The target is an anti-sigma factor antagonist from Actinomycetota.

Target sequence: MPLTTTSTSTADSVVITLVGDLDAAGAPILADDVERALQRDVKRLVLDLNELNYLSSAGLRQLVYAQQKMNDDVQIVLVGANTRVAQTIRLVGFDQSVVMTDQLPE

Starting nanobody, numbered sequentially along the chain: QVQLVESGGGLVQPGGSLRLSCAASGFIIDFFGMIWVRQAPGKGPEWIAYISMDGEIYRDDSTKGRFTISRDNAKNTLYLQMTSLKPEDTALYYCARVLNPNLPKIYRGPGTQVTVSS

Structure prediction before any mutation:
Amino acid sequence: MPLTTTSTSTADSVVITLVGDLDAAGAPILADDVERALQRDVKRLVLDLNELNYLSSAGLRQLVYAQQKMNDDVQIVLVGANTRVAQTIRLVGFDQSVVMTDQLPE
Amino acid sequence: QVQLVESGGGLVQPGGSLRLSCAASGFIIDFFGMIWVRQAPGKGPEWIAYISMDGEIYRDDSTKGRFTISRDNAKNTLYLQMTSLKPEDTALYYCARVLNPNLPKIYRGPGTQVTVSS
Repeated sequence: MPLTTTSTSTADSVVITLVGDLDAAGAPILADDVERALQRDVKRLVLDLNELNYLSSAGLRQLVYAQQKMNDDVQIVLVGANTRVAQTIRLVGFDQSVVMTDQLPE
Repeated sequence: QVQLVESGGGLVQPGGSLRLSCAASGFIIDFFGMIWVRQAPGKGPEWIAYISMDGEIYRDDSTKGRFTISRDNAKNTLYLQMTSLKPEDTALYYCARVLNPNLPKIYRGPGTQVTVSS
């Protein structure tokens, strides 16, 4: 299922909602959204994964790239990853660089 | 259960060579940027070389191309090839996964000592 995204902003956060599959085709879509979000001086980037069905190696590499481009004080929060997506993130060890939760912060 | 374990240090004469190894477990190094850092007694940490997840290499000018970072993804191991060693290179050398300021834990090894002395 092709990736679609929507973005909303709060005072110090950006929330990007991901629907479908984050794979090689979806990676550039997310990259554009993150680049726009990081032009703001935000403290938190929230990725809402509740509707994300699949995460490929290429998609996960894009998440790691996004994290590494950020200012040192920007927090990444991954919300609502399903069991398989969460296991992929943990297998690679990316869970050690982000906050994973079931609830949106705020 | 993230671990980085460095090895290959030791005592070496000026002009000598060493290859340092950094064995990683608990994460897959191919997905992250990796860095070698050194710290001489009484000094702050000094980065040496960085390899990005795409394999792009960045070196600090202080080593003037004498040190080469590489990795073997099949062995989940990072390397630092050091040549033309000088007494100024004496330091504790450690590898690290690129730090995430949102997590207080630093993912580095205990380091391996390199001593360059006649």

All structures and outcomes described here are computational predictions, and none has been tested experimentally.

The first variant, M53→W in CDR2, is less likely to bind than the starting design, by the model. The methionine lies against target R61, V64 and Y65, and its backbone hydrogen-bonds to R61. With tryptophan the nanobody has no reliable placement, perhaps because the rigid indole is too bulky for this helical surface.

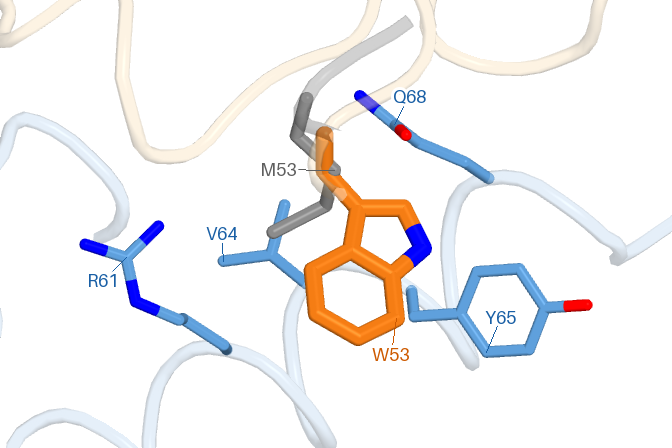
M53→W beside target R61, V64, Y65 and Q68, with the old side chain in gray, the new in orange and target residues in blue. The close-ups each come from a single predicted structure, whose polar contacts are dashed; the discussion ignores those that don't recur across predictions.

F27→H + N102→I lowers predicted affinity. In CDR1, F27 only grazes target V92 and G93, whereas N102 in CDR3 hydrogen-bonds to the backbone of target V74 and Q75. An isoleucine side chain cannot make such bonds, which may be why the pose becomes uncertain.

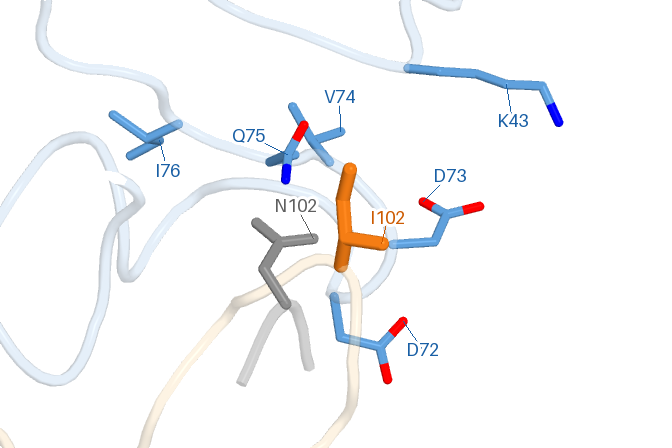
N102→I among target K43 and D72 to I76.

The CDR3 variant N102→D + L103→V + Y107→I is predicted to be deleterious. It puts a charge where N102 meets the target backbone, and shrinks the side chains resting on target S97 and Q96. No dependable complex emerges, and any of the mutations could be responsible.

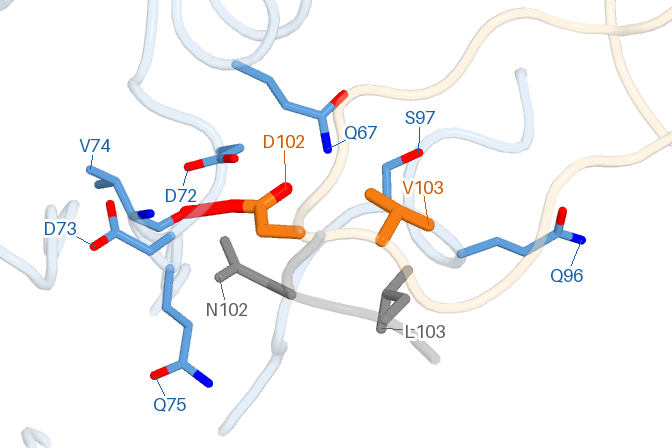
N102→D + L103→V near target Q67, D72 to Q75, Q96 and S97.

Y50→F + P101→S leaves predicted affinity about level and is not adopted. Y50 in CDR2 brushes target Q68, and P101 in CDR3 rests on target D72. Neither the hydroxyl nor the proline ring appears essential here, although the variant's own pose is doubtful.

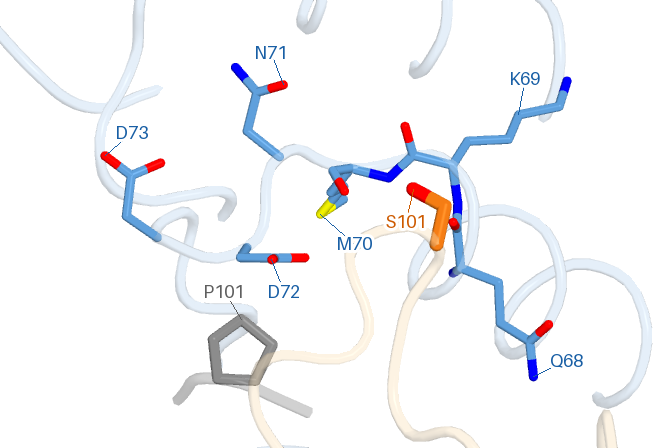
P101→S beside target Q68 to D73, with the variant superimposed on the baseline pose.

With R97→S in CDR3, the model finds binding less likely. The arginine hydrogen-bonds to target Q96, S97 and the backbone of G93. Serine is probably too short to span these partners, and the nanobody no longer settles clearly on the target.

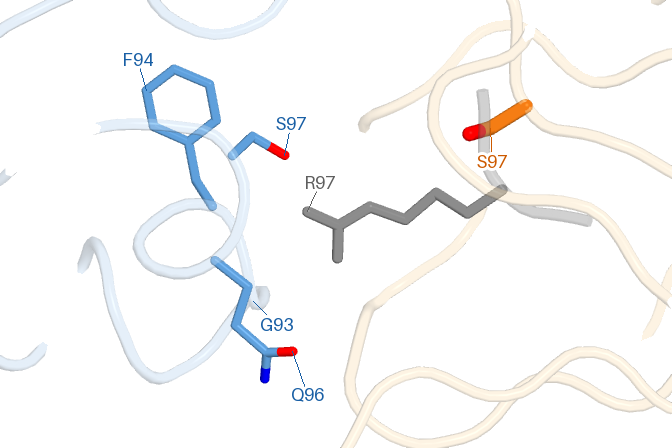
R97→S facing target G93, F94, Q96 and S97.

Predicted affinity is lower for F31→M + G33→A in CDR1. F31 nestles among target S57, L60, R61 and V92, while G33 just reaches target Q68. The new contacts cannot be assigned, but methionine may fill the site less well than a flat ring, or alanine may crowd the loop.

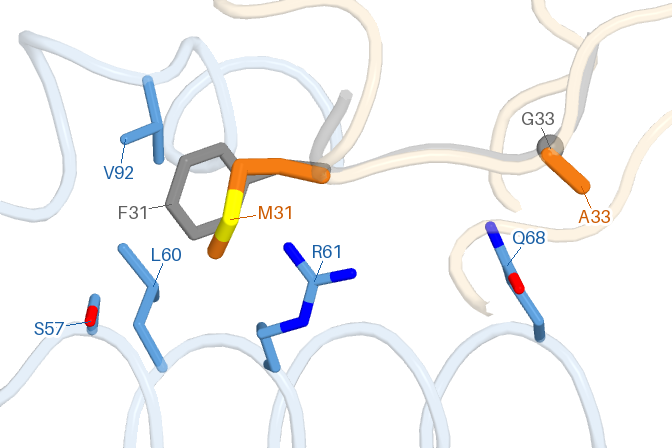
F31→M + G33→A with target S57, L60, R61, Q68 and V92.

Y50→Q + Y107→H is predicted to be neutral, so the starting design remains the baseline. Binder Q50 gives up a marginal contact with target Q68, and H107 lies against target Q96 as the tyrosine did. Hydrogen bonds from binder M53 to target R61 and from binder R97 to target S97 disappear without evident cost.

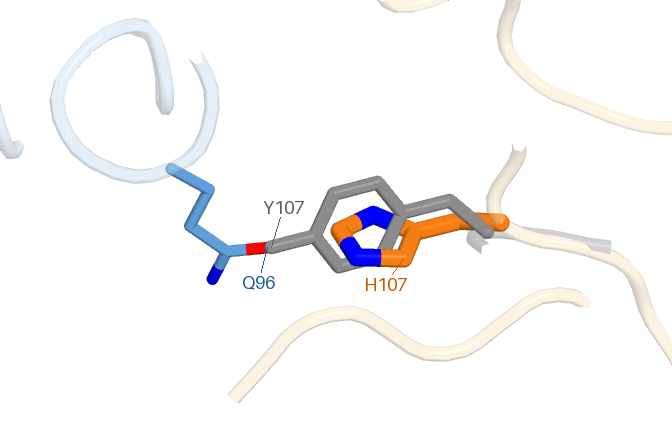
Y107→H next to target Q96.

M53→L + P101→L raises predicted affinity and becomes the baseline. Binder L53 keeps the packing against target R61, V64 and Y65, though not the backbone hydrogen bond. L101 exchanges proline's contact with target D72 for a main-chain hydrogen bond with target Q68, while binder N102 loses its bond to target V74. Replacing proline frees a backbone amide and may let CDR3 settle differently, but the gain cannot be assigned to either leucine alone.

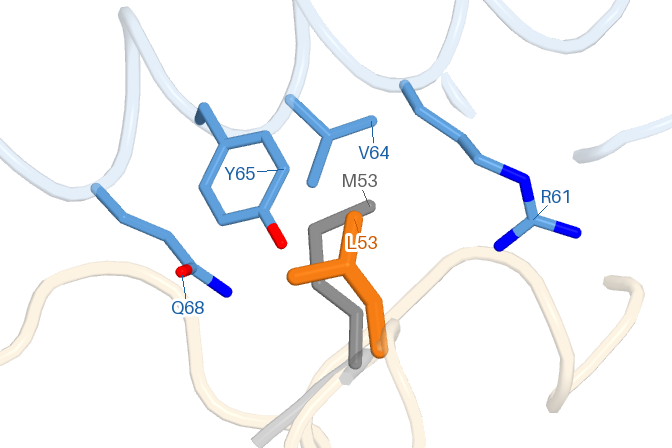
M53→L against target R61, V64, Y65 and Q68.

D30→Y + L53→W is predicted to be strongly deleterious. It removes the salt bridge between D30 in CDR1 and target R61, and places beside that arginine a tryptophan already disfavored on its own. Both plausibly contribute to the loss of a well-defined pose.

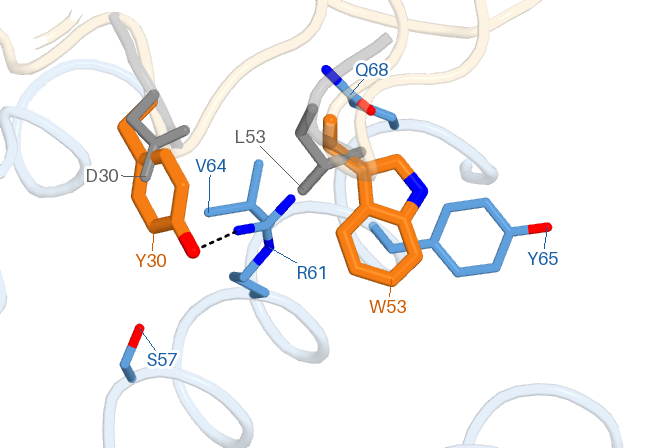
D30→Y + L53→W near target S57, R61, V64, Y65 and Q68.

F27→Q + L53→S + N102→H makes binding far less likely in the model. Binder F27 and N102 touch the target only lightly in this baseline, so suspicion falls on serine, which cannot cover target V64 and Y65 as leucine does. Without a trustworthy pose or a single mutant, that reading is tentative.

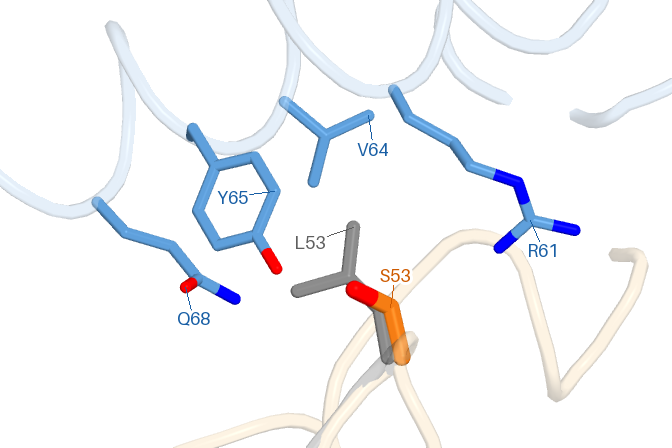
L53→S by target R61, V64, Y65 and Q68, with the variant overlaid on the baseline pose.

For L53→Y + D54→V in CDR2, predicted affinity is much lower. An aromatic ring again replaces the aliphatic side chain on the target helix, and the placement becomes unreliable. Binder D54 only skims target Y65, but its replacement by β-branched valine could also distort the loop.

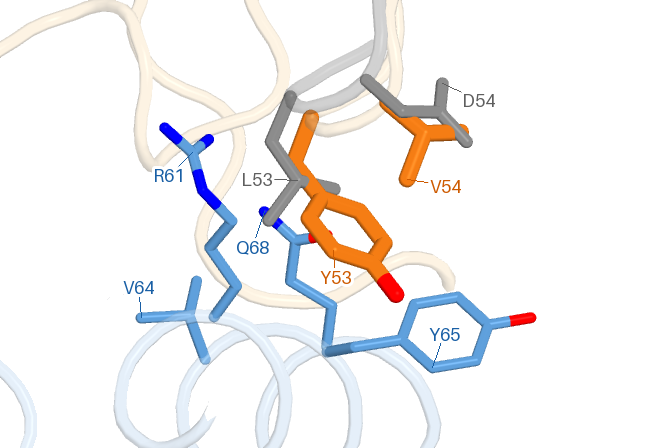
L53→Y + D54→V alongside target R61, V64, Y65 and Q68.

D30→L + F32→S + Y107→W sharply reduces predicted affinity. The binder loses both the charge paired with target R61 and the ring seated on target V64, V92 and F94. It also loses Y107, which in this baseline hydrogen-bonds to the backbone of target Q96. No credible pose remains to distinguish these effects.

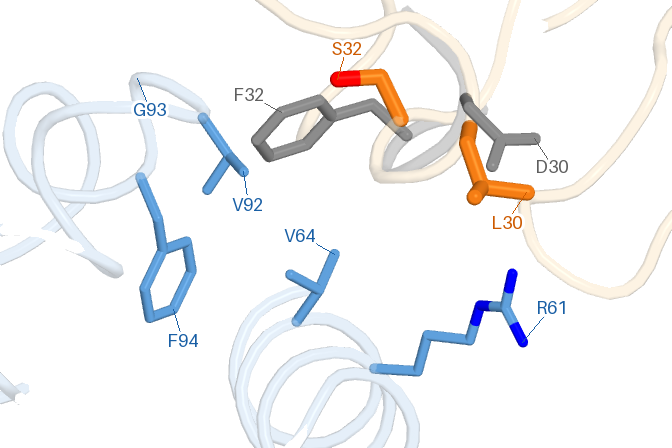
D30→L + F32→S with target R61, V64, V92, G93 and F94.

S52→N + K105→R is predicted to be beneficial, and both mutations are carried forward. Neither original residue has a persistent target contact. N52 in CDR2 now hydrogen-bonds to target Q68, and R105 in CDR3 lies against target D72. The amide's extra reach and the broad guanidinium group next to an acid may each help.

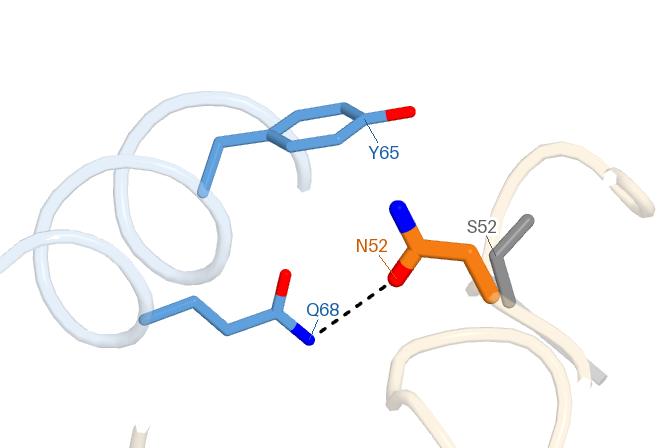
S52→N near target Y65 and Q68.

P104→K in CDR3 gives much higher predicted affinity and joins the baseline. Proline makes no lasting target contact, whereas lysine rests on target D72. Elsewhere, binder L99 meets target S97, and binder N100 and N102 gain hydrogen bonds to the target's Q67 backbone and D72, respectively, while binder D54 loses its bond to target Y65. Complementary charge and a loop released from proline's constraint are both plausible causes.

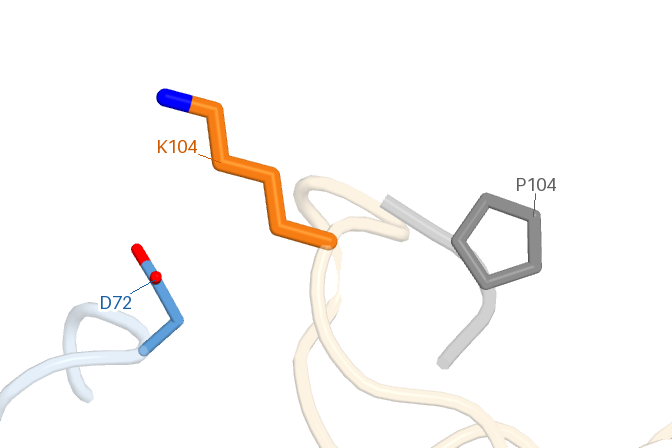
P104→K beside target D72, with the previous binder superimposed on the new pose.

By the model, F32→W + L53→R is far less likely to bind. Tryptophan may overfill the site that binder F32 occupies on target V64, V92 and F94, and arginine brings a like charge toward target R61. The pose is too uncertain to confirm either explanation.

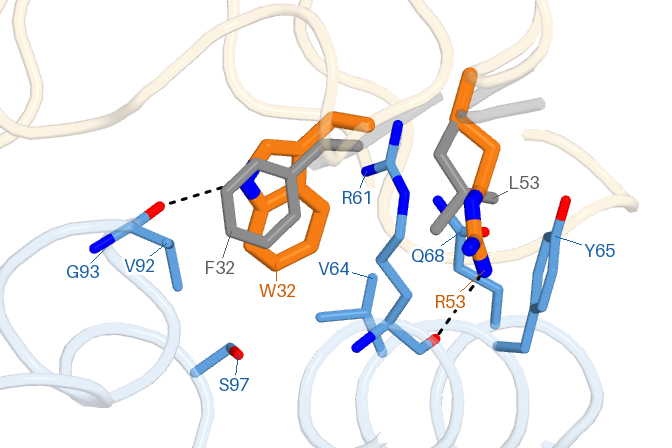
F32→W + L53→R among target R61, V64, Y65, Q68, V92, G93 and S97.

Y50→Q + R97→Y is predicted to be highly deleterious. Binder Y50 by now hydrogen-bonds to target Q68, and glutamine does not. Binder Y97 merely grazes target Q96, forfeiting arginine's bonds to target G93 and S97, and binder N52, L99 and N100 also lose contacts. The earlier R97→S result implicates the arginine, although Y50 may matter more than it did at the start.

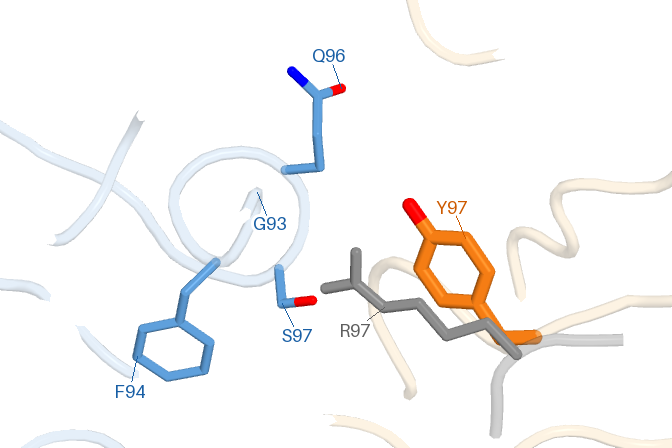
R97→Y facing target G93, F94, Q96 and S97.

I29→L + E56→T + I106→M, one mutation in each CDR, has higher predicted affinity and is retained. None of these positions steadily touches the target before or after. Binder Y107 gains packing against target S97, but the contacts do not otherwise explain the improvement.

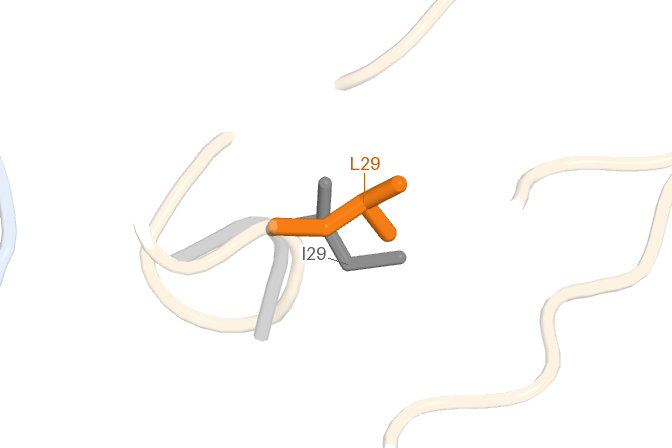
I29→L, with no target residue near enough to be drawn.

This variant is the best overall and, by the model, far more likely to bind than the starting nanobody. Its interface is predicted with confidence, and it carries I29→L + S52→N + M53→L + E56→T + P101→L + P104→K + K105→R + I106→M.

Final sequence: QVQLVESGGGLVQPGGSLRLSCAASGFILDFFGMIWVRQAPGKGPEWIAYINLDGTIYRDDSTKGRFTISRDNAKNTLYLQMTSLKPEDTALYYCARVLNLNLKRMYRGPGTQVTVSS

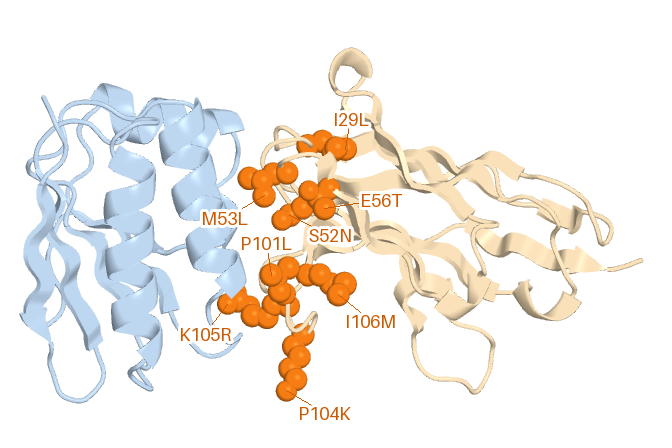
The final complex, with the target in pale blue, the binder in pale orange and side chains that differ from the start as orange spheres.

The predictions favor a binder with a closely fitted hydrophobic center. Binder I28, F31 and F32 cover the patch around target L60, V64, V92 and F94, and a medium-sized aliphatic residue at binder position 53 suits target R61, V64 and Y65. Around this center, they favor an acid at binder position 30 for target R61, arginine at 97 for target G93 and S97, and hydrogen-bonding side chains at 50 and 52 for target Q68. CDR3 fares best without prolines at 101 and 104, and with basic residues at 104 and 105 facing target D72.

The clearest things to avoid in the binder are tryptophan at 53 and the loss of R97, each disfavored as a single mutation. Tyrosine, serine or arginine at 53 and the tested replacements of D30, F31, F32 and N102 also accompany lower predicted affinity, though that evidence comes only from combined mutations.